A protein surface that mixes greasy side chains with polar groups poses a double problem: a binder must cover the hydrocarbon closely while leaving partners for the hydrogen-bonding groups it takes away from water. The site considered here is such a surface, formed mostly by helices of an HPt domain-containing protein from Pseudomonas, and the binder is a nanobody.

Target sequence: MDAHVDKAVIAGLKDFMGDQYPVLLDAYLVDSDQRIALAEQAIAEHDMAALSLAIHSFKGSCGNIGALELARLCLELELAVDQQSQPMIDAVFTQIKTELAAVKSIFLLEIQASST

Starting nanobody: QVQLQESGGGLVQPGGSLRLSCAASGSIPSRNLMGWYRQTPGNQRELVATINSNGTPFYADSLKGRFTISRENAENTVYLQMNSLKPEDTAIYYCKYMPRTFGEPNPQYWGQGTQVTVSS

Here is the predicted structure of the unmutated complex.
């Protein structure tokens, strides 16, 4: 958890949202899939403006939920777009997908624990 | 320290509308979460809606689109627009605030509550 998600942010959200906390986590996971799909399409079409918009929005969502490494990687992808480096874009986007898988695993466990 | 000032509650007939507001003052970090809870006597408080400082809202499923949360450009005042009010909406409505500071505990603050009564 600590390497992927900020404990203080998650504890605060759990207390703040009460019984809606697992619903919030699920909504984040659904939105994440949509943002990744938009980013994949933008990369395939070489649409850097669309990529920047998708990743900027996703970075905000990651920050709001406490997914700090994911937010950091989103910032790195924005910088790679600014540098117009396709190899860096591809490499950082791969890291984003890998980190999201780790965050999903953590949040699915959190959703199950909150249901008990 | 954060202070919350609620207003806009009152008595309204079924089908009517009210707009609640909550102004947060004090040391307000740029990243924060604000929202509304409501409570009837003998029941747990239930979440109505939240809104992040970037304007992203979240609504509890039970409200079905009759309520809209928003925040002003200053981002320290949150509003709850309540339309098509029903007697079941009668409750004390509480503003809630939490900063979103990484790596540190994020203390939560409650308003004093404002009464909404829907009655003929």
């Amino acid at each position: 958890m600590d390497a992927h998600v900020d404990k203080a942010v998650i504890a605060g959200l759990k207390d703040f949202m009460g019984d809606q906390y697992p619903v919030l986590l699920d909504a984040y996971l659904v939105d994440s899939d949509q943002r990744i799909a938009l980013a994949e399409q933008a990369i395939a079409e070489h649409d850097m403006a669309a990529l920047s918009l998708a990743i900027h929005s996703f970075k905000g969502s990651c920050g709001n939920i406490g997914a700090l490494e994911l937010a950091r990687l989103c910032l790195e992808l924005e910088l790679a777009v600014d540098q117009q480096s396709q190899p860096m874009i591809d490499a950082v986007f791969t890291q984003i997908k890998t980190e999201l898988a780790a965050v999903k695993s953590i949040f699915l466990l959190e959703i199950q624990a909150s249901s008990t | 320290q954060v202070q919350l000032q609620e207003s806009g509650g009152g008595l309204v007939q079924p089908g009517g509308s009210l707009r609640l507001s909550c102004a947060a003052s004090g040391s307000i970090p740029s990243r924060n979460l604000m929202g509304w809870y409501r409570q009837t006597p003998g029941n747990q408080r239930e979440l109505v809606a939240t809104i992040n400082s970037n304007g992203t809202p979240f609504y509890a499923d039970s409200l079905k689109g009759r309520f809209t949360i928003s925040r002003e450009n200053a981002e320290n005042t949150v509003y709850l627009q309540m339309n098509s009010l029903k007697p079941e909406d009668t409750a004390i409505y509480y503003c809630k605030y939490m900063p979103r500071t990484f790596g540190e505990p994020n203390p939560q603050y409650w308003g004093q509550g404002t009464q909404v009564t829907v009655s003929s």

Residues are numbered sequentially along each chain, not by an antibody scheme. All structures are computed, and so is every verdict on whether an edit helps, harms or preserves binding; nothing is measured.

In the starting model, binder residues L33, T50, K96, M98 and Q108 gather around target F16, whose backbone accepts a hydrogen bond from binder Y37. Binder L47 and F58 cover the region around target M17 and Q20, while binder N52 and R100 meet target N64. Each step edits the baseline, the best design so far, and is compared with it.

The first step is N54D, in CDR2, a substitution predicted to enhance affinity for the target. The original asparagine only grazes target N64, whereas the aspartate forms a hydrogen bond to it, and binder R31 gains one to the same residue. A carboxylate is a strong acceptor for an amide NH, which may explain the improvement. N54D enters the baseline.

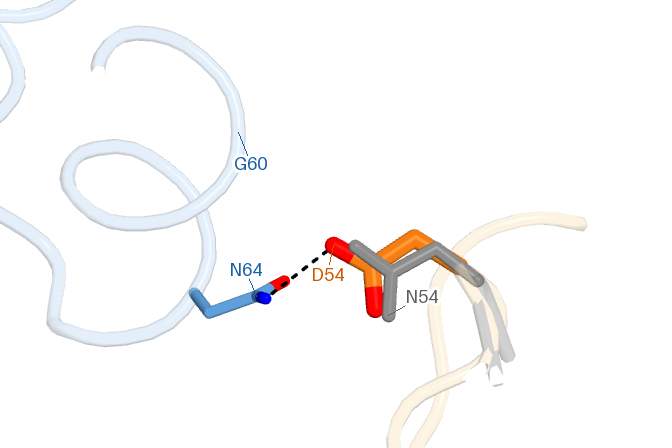
N54D near target G60 and N64, with the old side chain in gray, the new one in orange and target residues in blue. Dashes in these pictures mark polar contacts in a single prediction; the discussion ignores those that don't recur across predictions.

The D54G variant, edited at the same position, is predicted to bind far less strongly. Glycine has no side chain to offer target N64 and makes no lasting contact with the target. The extra backbone freedom may also loosen CDR2. The aspartate stays.

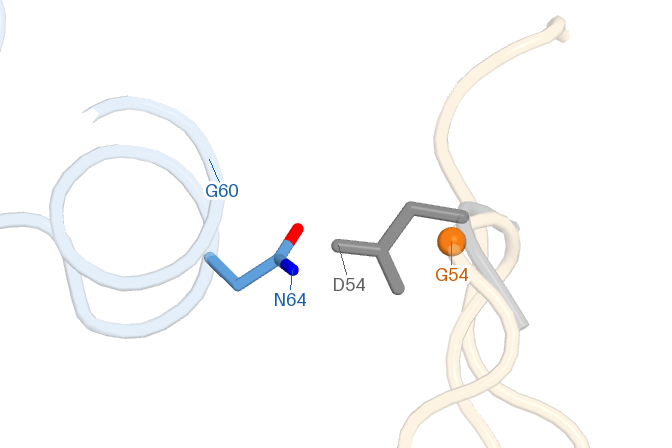
D54G with target G60 and N64.

With Q108F in place in CDR3, predicted binding is much weaker than for the baseline. The phenyl ring lies against target D15 and F16, as the glutamine does, but cannot repeat its hydrogen bond to the backbone of target G12. Binder R31 also loses its bond to target N64, and binder M98 its contact with target L13. A rigid ring may fit poorly here and disturb the surrounding interface.

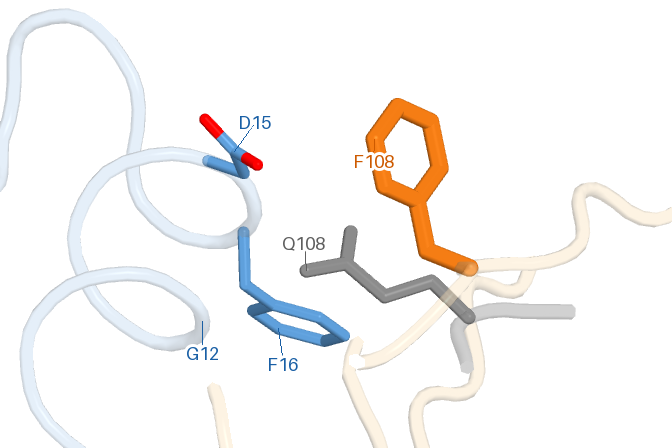
Q108F with target G12, D15 and F16.

The F102R substitution, also in CDR3, is computed to be roughly neutral. Phenylalanine rests on target V9, G63 and L68; arginine keeps only L68, presumably through the hydrocarbon part of its side chain. An aromatic ring therefore seems dispensable here. The same R31 and M98 contacts disappear as with Q108F, so their loss alone is unlikely to explain that earlier result. The baseline keeps F102.

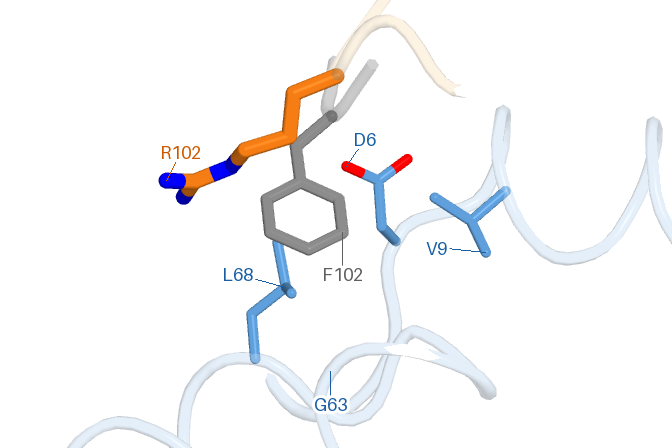
F102R with target D6, V9, G63 and L68.

The L33W variant, edited in CDR1, is expected to bind less strongly. Leucine touches target F16, and the larger indole reaches target L13 and N64 as well. Its neighbors rearrange: binder R31 loses its bond to target N64, binder R100 trades a bond to the N64 backbone for one to target G63 and stops packing on N64, and binder F102 reaches target D6. The added contacts apparently fail to pay for the disturbance around N64.

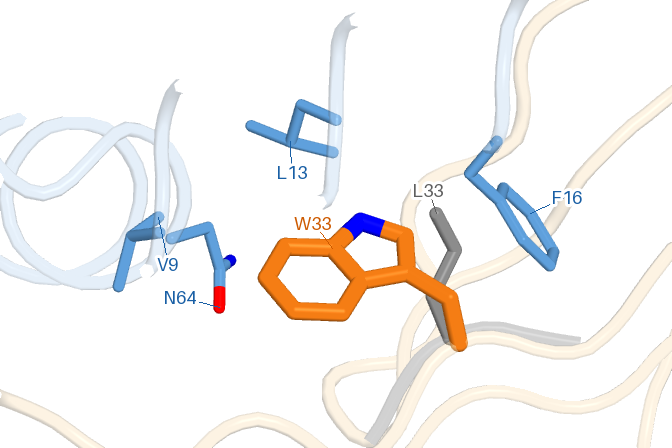
L33W with target V9, L13, F16 and N64.

With F58L in CDR2, predicted binding is far weaker. In the baseline, this phenylalanine spreads across target M17, Q20, V23 and L24. The variant cannot be placed on the target with confidence, so its contacts are unknown. Leucine is also hydrophobic, which suggests that this patch calls for the breadth and flatness of a ring.

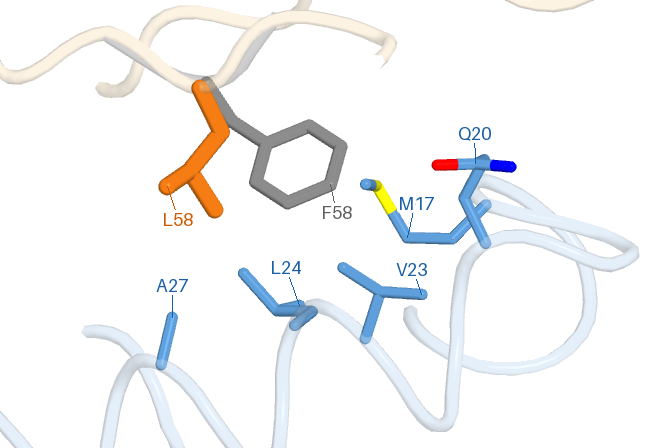
F58L laid onto the earlier design's pose, with target M17, Q20, V23, L24 and A27.

The paired CDR3 substitutions M98I and F102W sharply reduce predicted affinity. Beforehand, the methionine lies along target G12, L13 and F16, and the phenylalanine against target V9, G63 and L68; afterward, no reliable binding arrangement emerges. Isoleucine branches close to the backbone and tryptophan adds bulk, so either could spoil the fit, and this step cannot separate them.

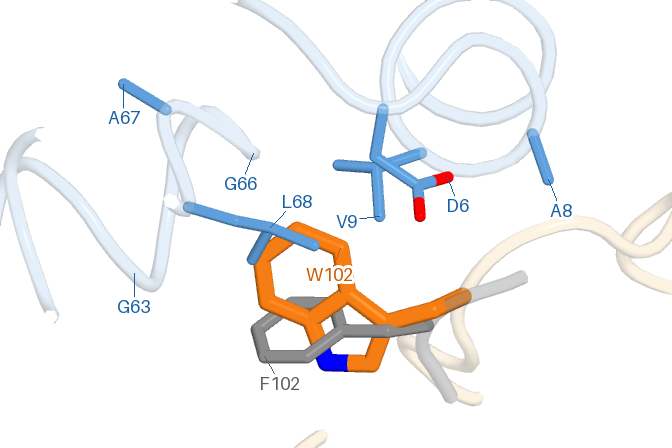
F102W laid onto the earlier design's pose, with target D6, A8, V9, G63, G66, A67 and L68.

The Q108S variant is predicted to bind more strongly. Serine gives up the hydrogen bond to target G12 and only brushes target D15 and F16. However, binder K96 now bonds to the backbone of target F16 and binder R100 packs against target V9, although binder F102 leaves target G63. A smaller residue may let CDR3 settle more favorably. Since both serine and phenylalanine forfeit the G12 bond, size accounts for their difference better than that bond does. Q108S joins N54D in the baseline.

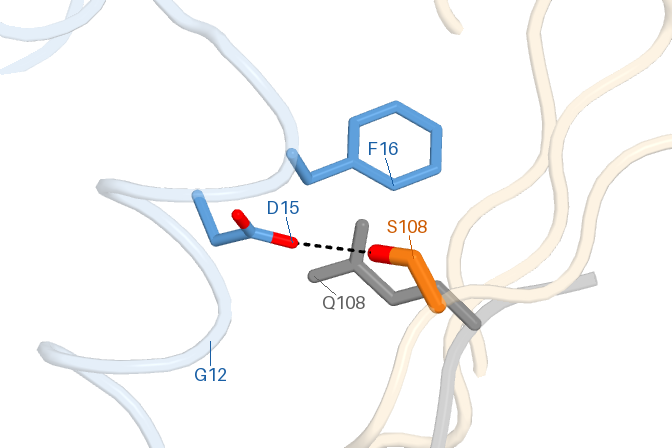
Q108S with target G12, D15 and F16.

With M98L alone, modelled binding is weaker than for the new baseline. Leucine touches the same target residues as methionine, G12, L13 and F16, and the only contact lost is between binder R100 and target V9. The contacts explain little, though an unbranched, flexible chain may follow this helix surface more closely.

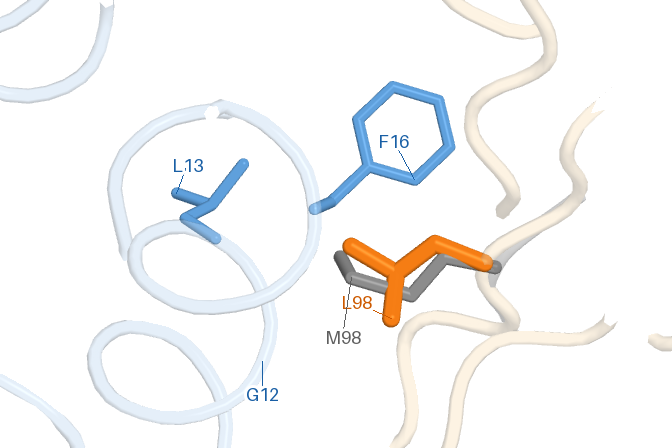
M98L with target G12, L13 and F16.

The F58V substitution greatly reduces predicted affinity. As with leucine, there is no trustworthy model of the complex. Valine is shorter still and is unlikely to span target M17, Q20, V23 and L24 as the ring does. Both results suggest that hydrophobicity without sufficient reach is inadequate at this position.

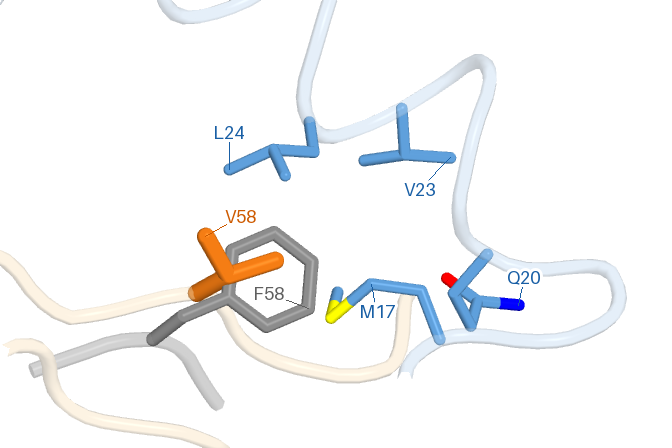
F58V with target M17, Q20, V23 and L24.

The variant carrying N52R and D54Y is expected to bind far less strongly. In the baseline both CDR2 residues engage target N64, the asparagine by packing and the aspartate by hydrogen bonding. The variant finds no convincing position on the target. Two large side chains may crowd this region, and the carboxylate is gone, but neither edit can be blamed individually.

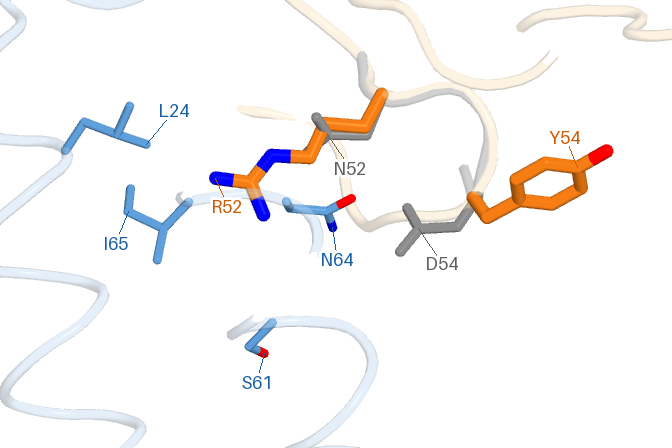
N52R and D54Y laid onto the earlier design's pose, with target L24, S61, N64 and I65.

With G103V in CDR3, predicted binding is much weaker. The glycine backbone forms a hydrogen bond to target D6, whereas valine holds no steady contact. The damage spreads: binder K96 loses its bond to target F16, and binder M98 and R100 part from target L13 and V9, respectively. Glycine can adopt backbone angles that valine cannot, so the edit plausibly reshapes the loop.

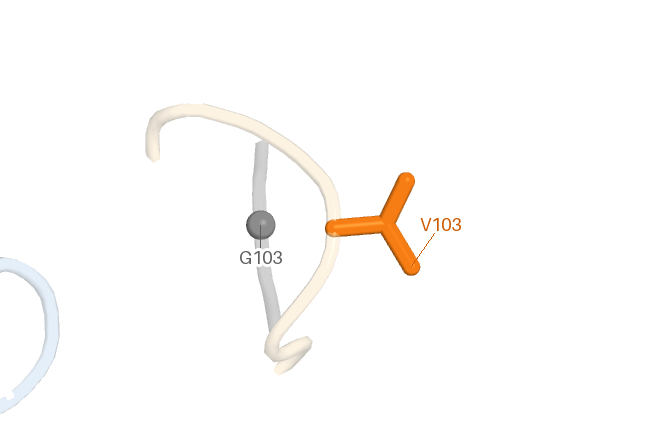
G103V, with the old binder laid onto the new pose and no target residue close enough to be drawn.

The N52S and M98L substitutions together lower predicted affinity steeply. Serine scarcely reaches target N64, against which the asparagine packs. Leucine behaves as before, keeping target G12, L13 and F16 while binder R100 loses target V9. Because M98L alone costs less on this same baseline, shortening residue 52 probably adds to the loss.

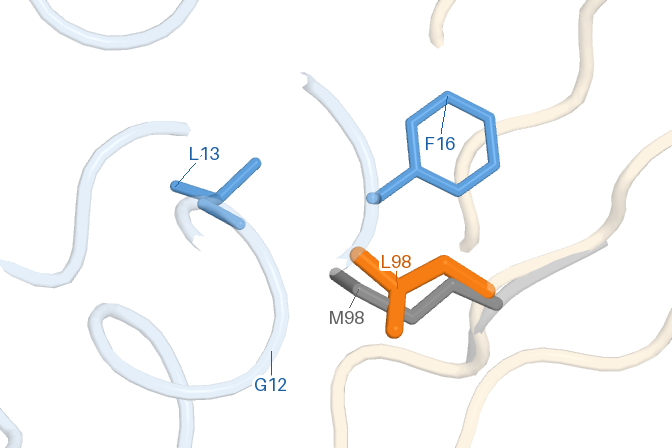
M98L in the double variant, with target G12, L13 and F16.

The variant combining R100I and F102P in CDR3 is predicted to bind more strongly. Isoleucine preserves the packing against target V9 and N64 but drops arginine's hydrogen bonds to N64. Proline keeps target L68 and relinquishes target D6 and V9. Meanwhile, binder R31 gains a bond to the backbone of target G60 and packs against target G63. Isoleucine may suit the greasy V9, proline may stiffen the loop, and R31 may have more room, but the credit belongs to the pair. Both edits enter the baseline.

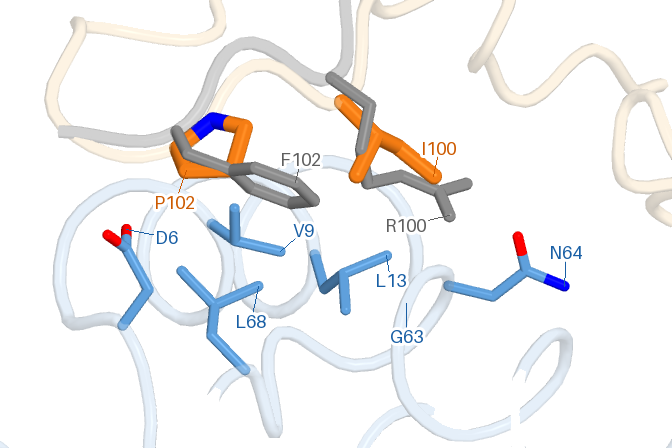
R100I and F102P with target D6, V9, L13, G63, N64 and L68.

With L33P in place, predicted binding is far weaker than for this baseline. Leucine packs against target F16, but the proline variant yields no dependable model of the complex. Proline has less reach and no backbone NH, so it could both uncover F16 and distort the end of CDR1.

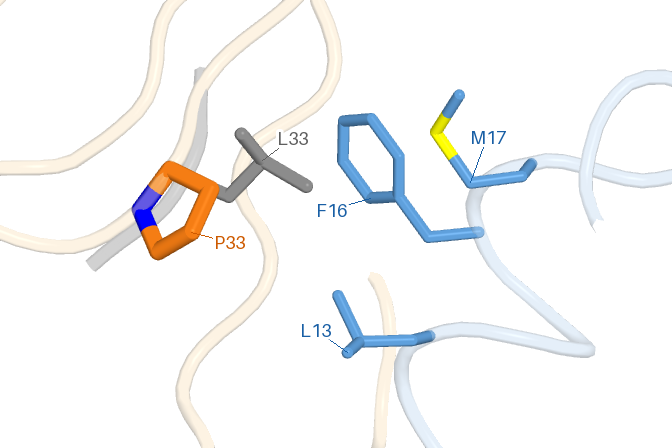
L33P laid onto the earlier design's pose, with target L13, F16 and M17.

The Y97Q substitution in CDR3 is about neutral with respect to predicted affinity. Tyrosine and glutamine each make only glancing contact with target F16. Exchanging a ring for an amide evidently matters little at a position so weakly involved in the interface, and the baseline retains Y97.

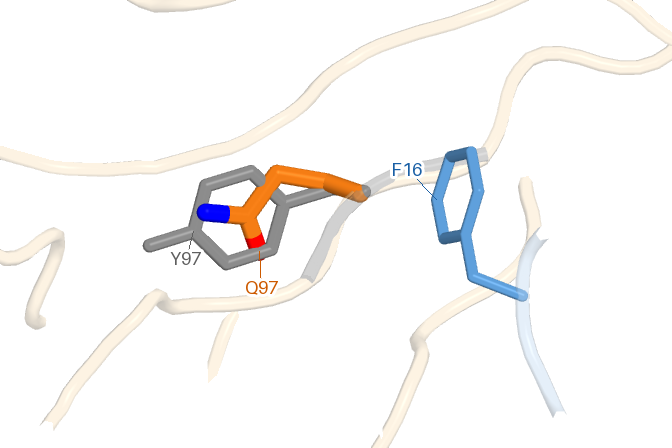
Y97Q with target F16.

The S108W variant is expected to bind less strongly. Despite its size, tryptophan merely skims target D15 and F16, as serine does. Binder K96, which in this baseline also bonds to the backbone of target D15, loses that bond. Bulk at position 108 again seems to bring no useful packing and to interfere with neighbors.

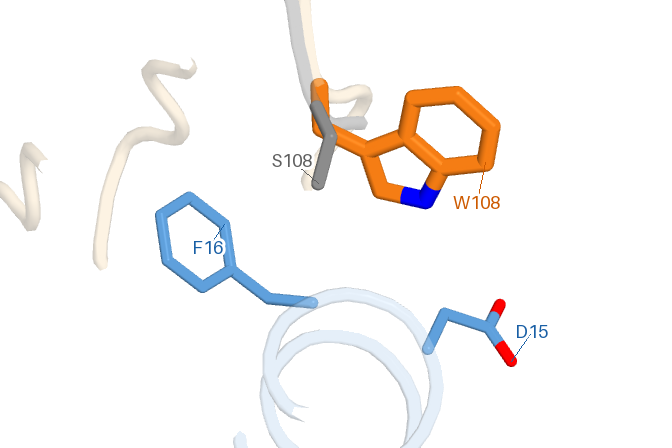
S108W with target D15 and F16.

With L33M and K96M together, modelled binding is weaker. Methionine at 33 touches target L13 in addition to F16. Methionine at 96 still packs on target F16, but has no ammonium group to donate hydrogen bonds to the backbone of target D15 and F16. Leaving those carbonyls without their partner is a plausible cost, although the two edits are not tested separately.

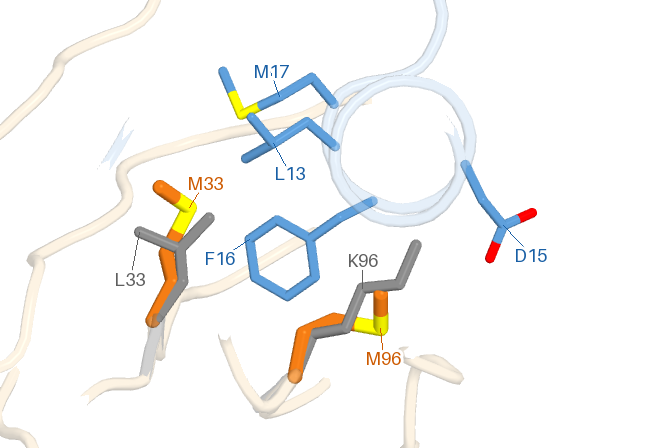
L33M and K96M with target L13, D15, F16 and M17.

The G35Y substitution in CDR1 is predicted to reduce affinity severely. Glycine lies just within reach of target F16, and with tyrosine no credible complex is obtained. The absence of a side chain probably leaves the space that the target's ring needs, and tyrosine would fill it.

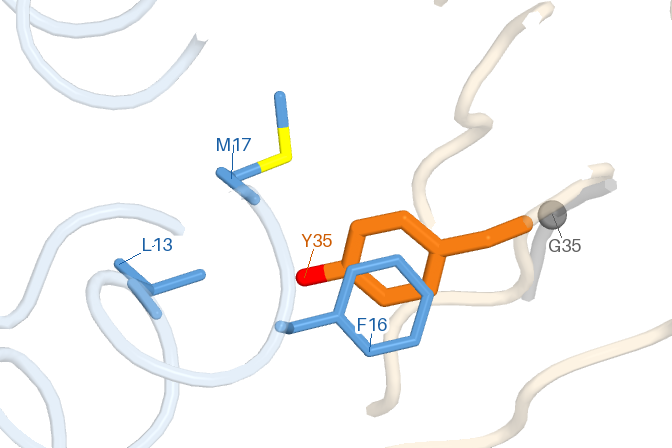
G35Y laid onto the earlier design's pose, with target L13, F16 and M17.

The best design overall carries N54D, R100I, F102P and Q108S. It is predicted to bind far more strongly than the starting nanobody, and its interface is modelled with confidence.

Final nanobody: QVQLQESGGGLVQPGGSLRLSCAASGSIPSRNLMGWYRQTPGNQRELVATINSDGTPFYADSLKGRFTISRENAENTVYLQMNSLKPEDTAIYYCKYMPITPGEPNPSYWGQGTQVTVSS

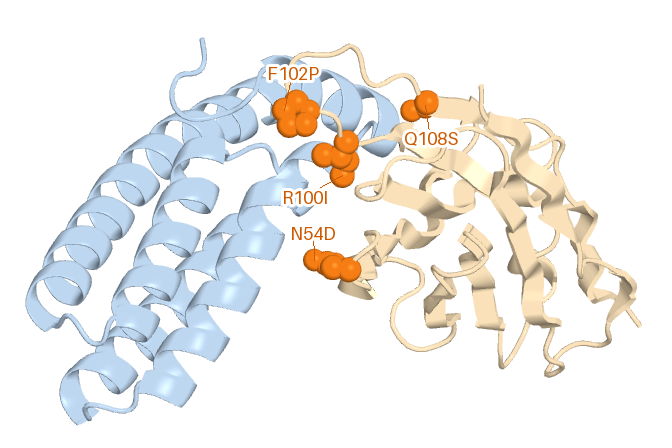
The final complex, with the target in pale blue, the binder in pale orange and the side chains that differ from the start as orange spheres.

The predictions favor a binder that encloses target F16 without crowding it. On the binder, that means leucine at 33, flexible methionine at 98, glycine at 35 and a small residue such as serine at 108, with Y37 and K96 supplying hydrogen bonds to the target backbone. The patch formed by target M17, Q20, V23 and L24 is best served by the broad ring of binder F58, with L47 and T50 alongside.

Around target N64, the models favor polar partners on the binder: asparagine at 52, aspartate at 54 and arginine at 31. Isoleucine at 100 and proline at 102, taken together, suit target V9 and L68, while the backbone of binder G103 bonds to target D6 and binder N106 bonds to the backbone of target A8. The changes to avoid, by these predictions, are aromatic bulk at 33, 35 or 108, proline at 33, smaller aliphatic residues at 58, loss of the side chain at 54, and branched residues at 98 or 103.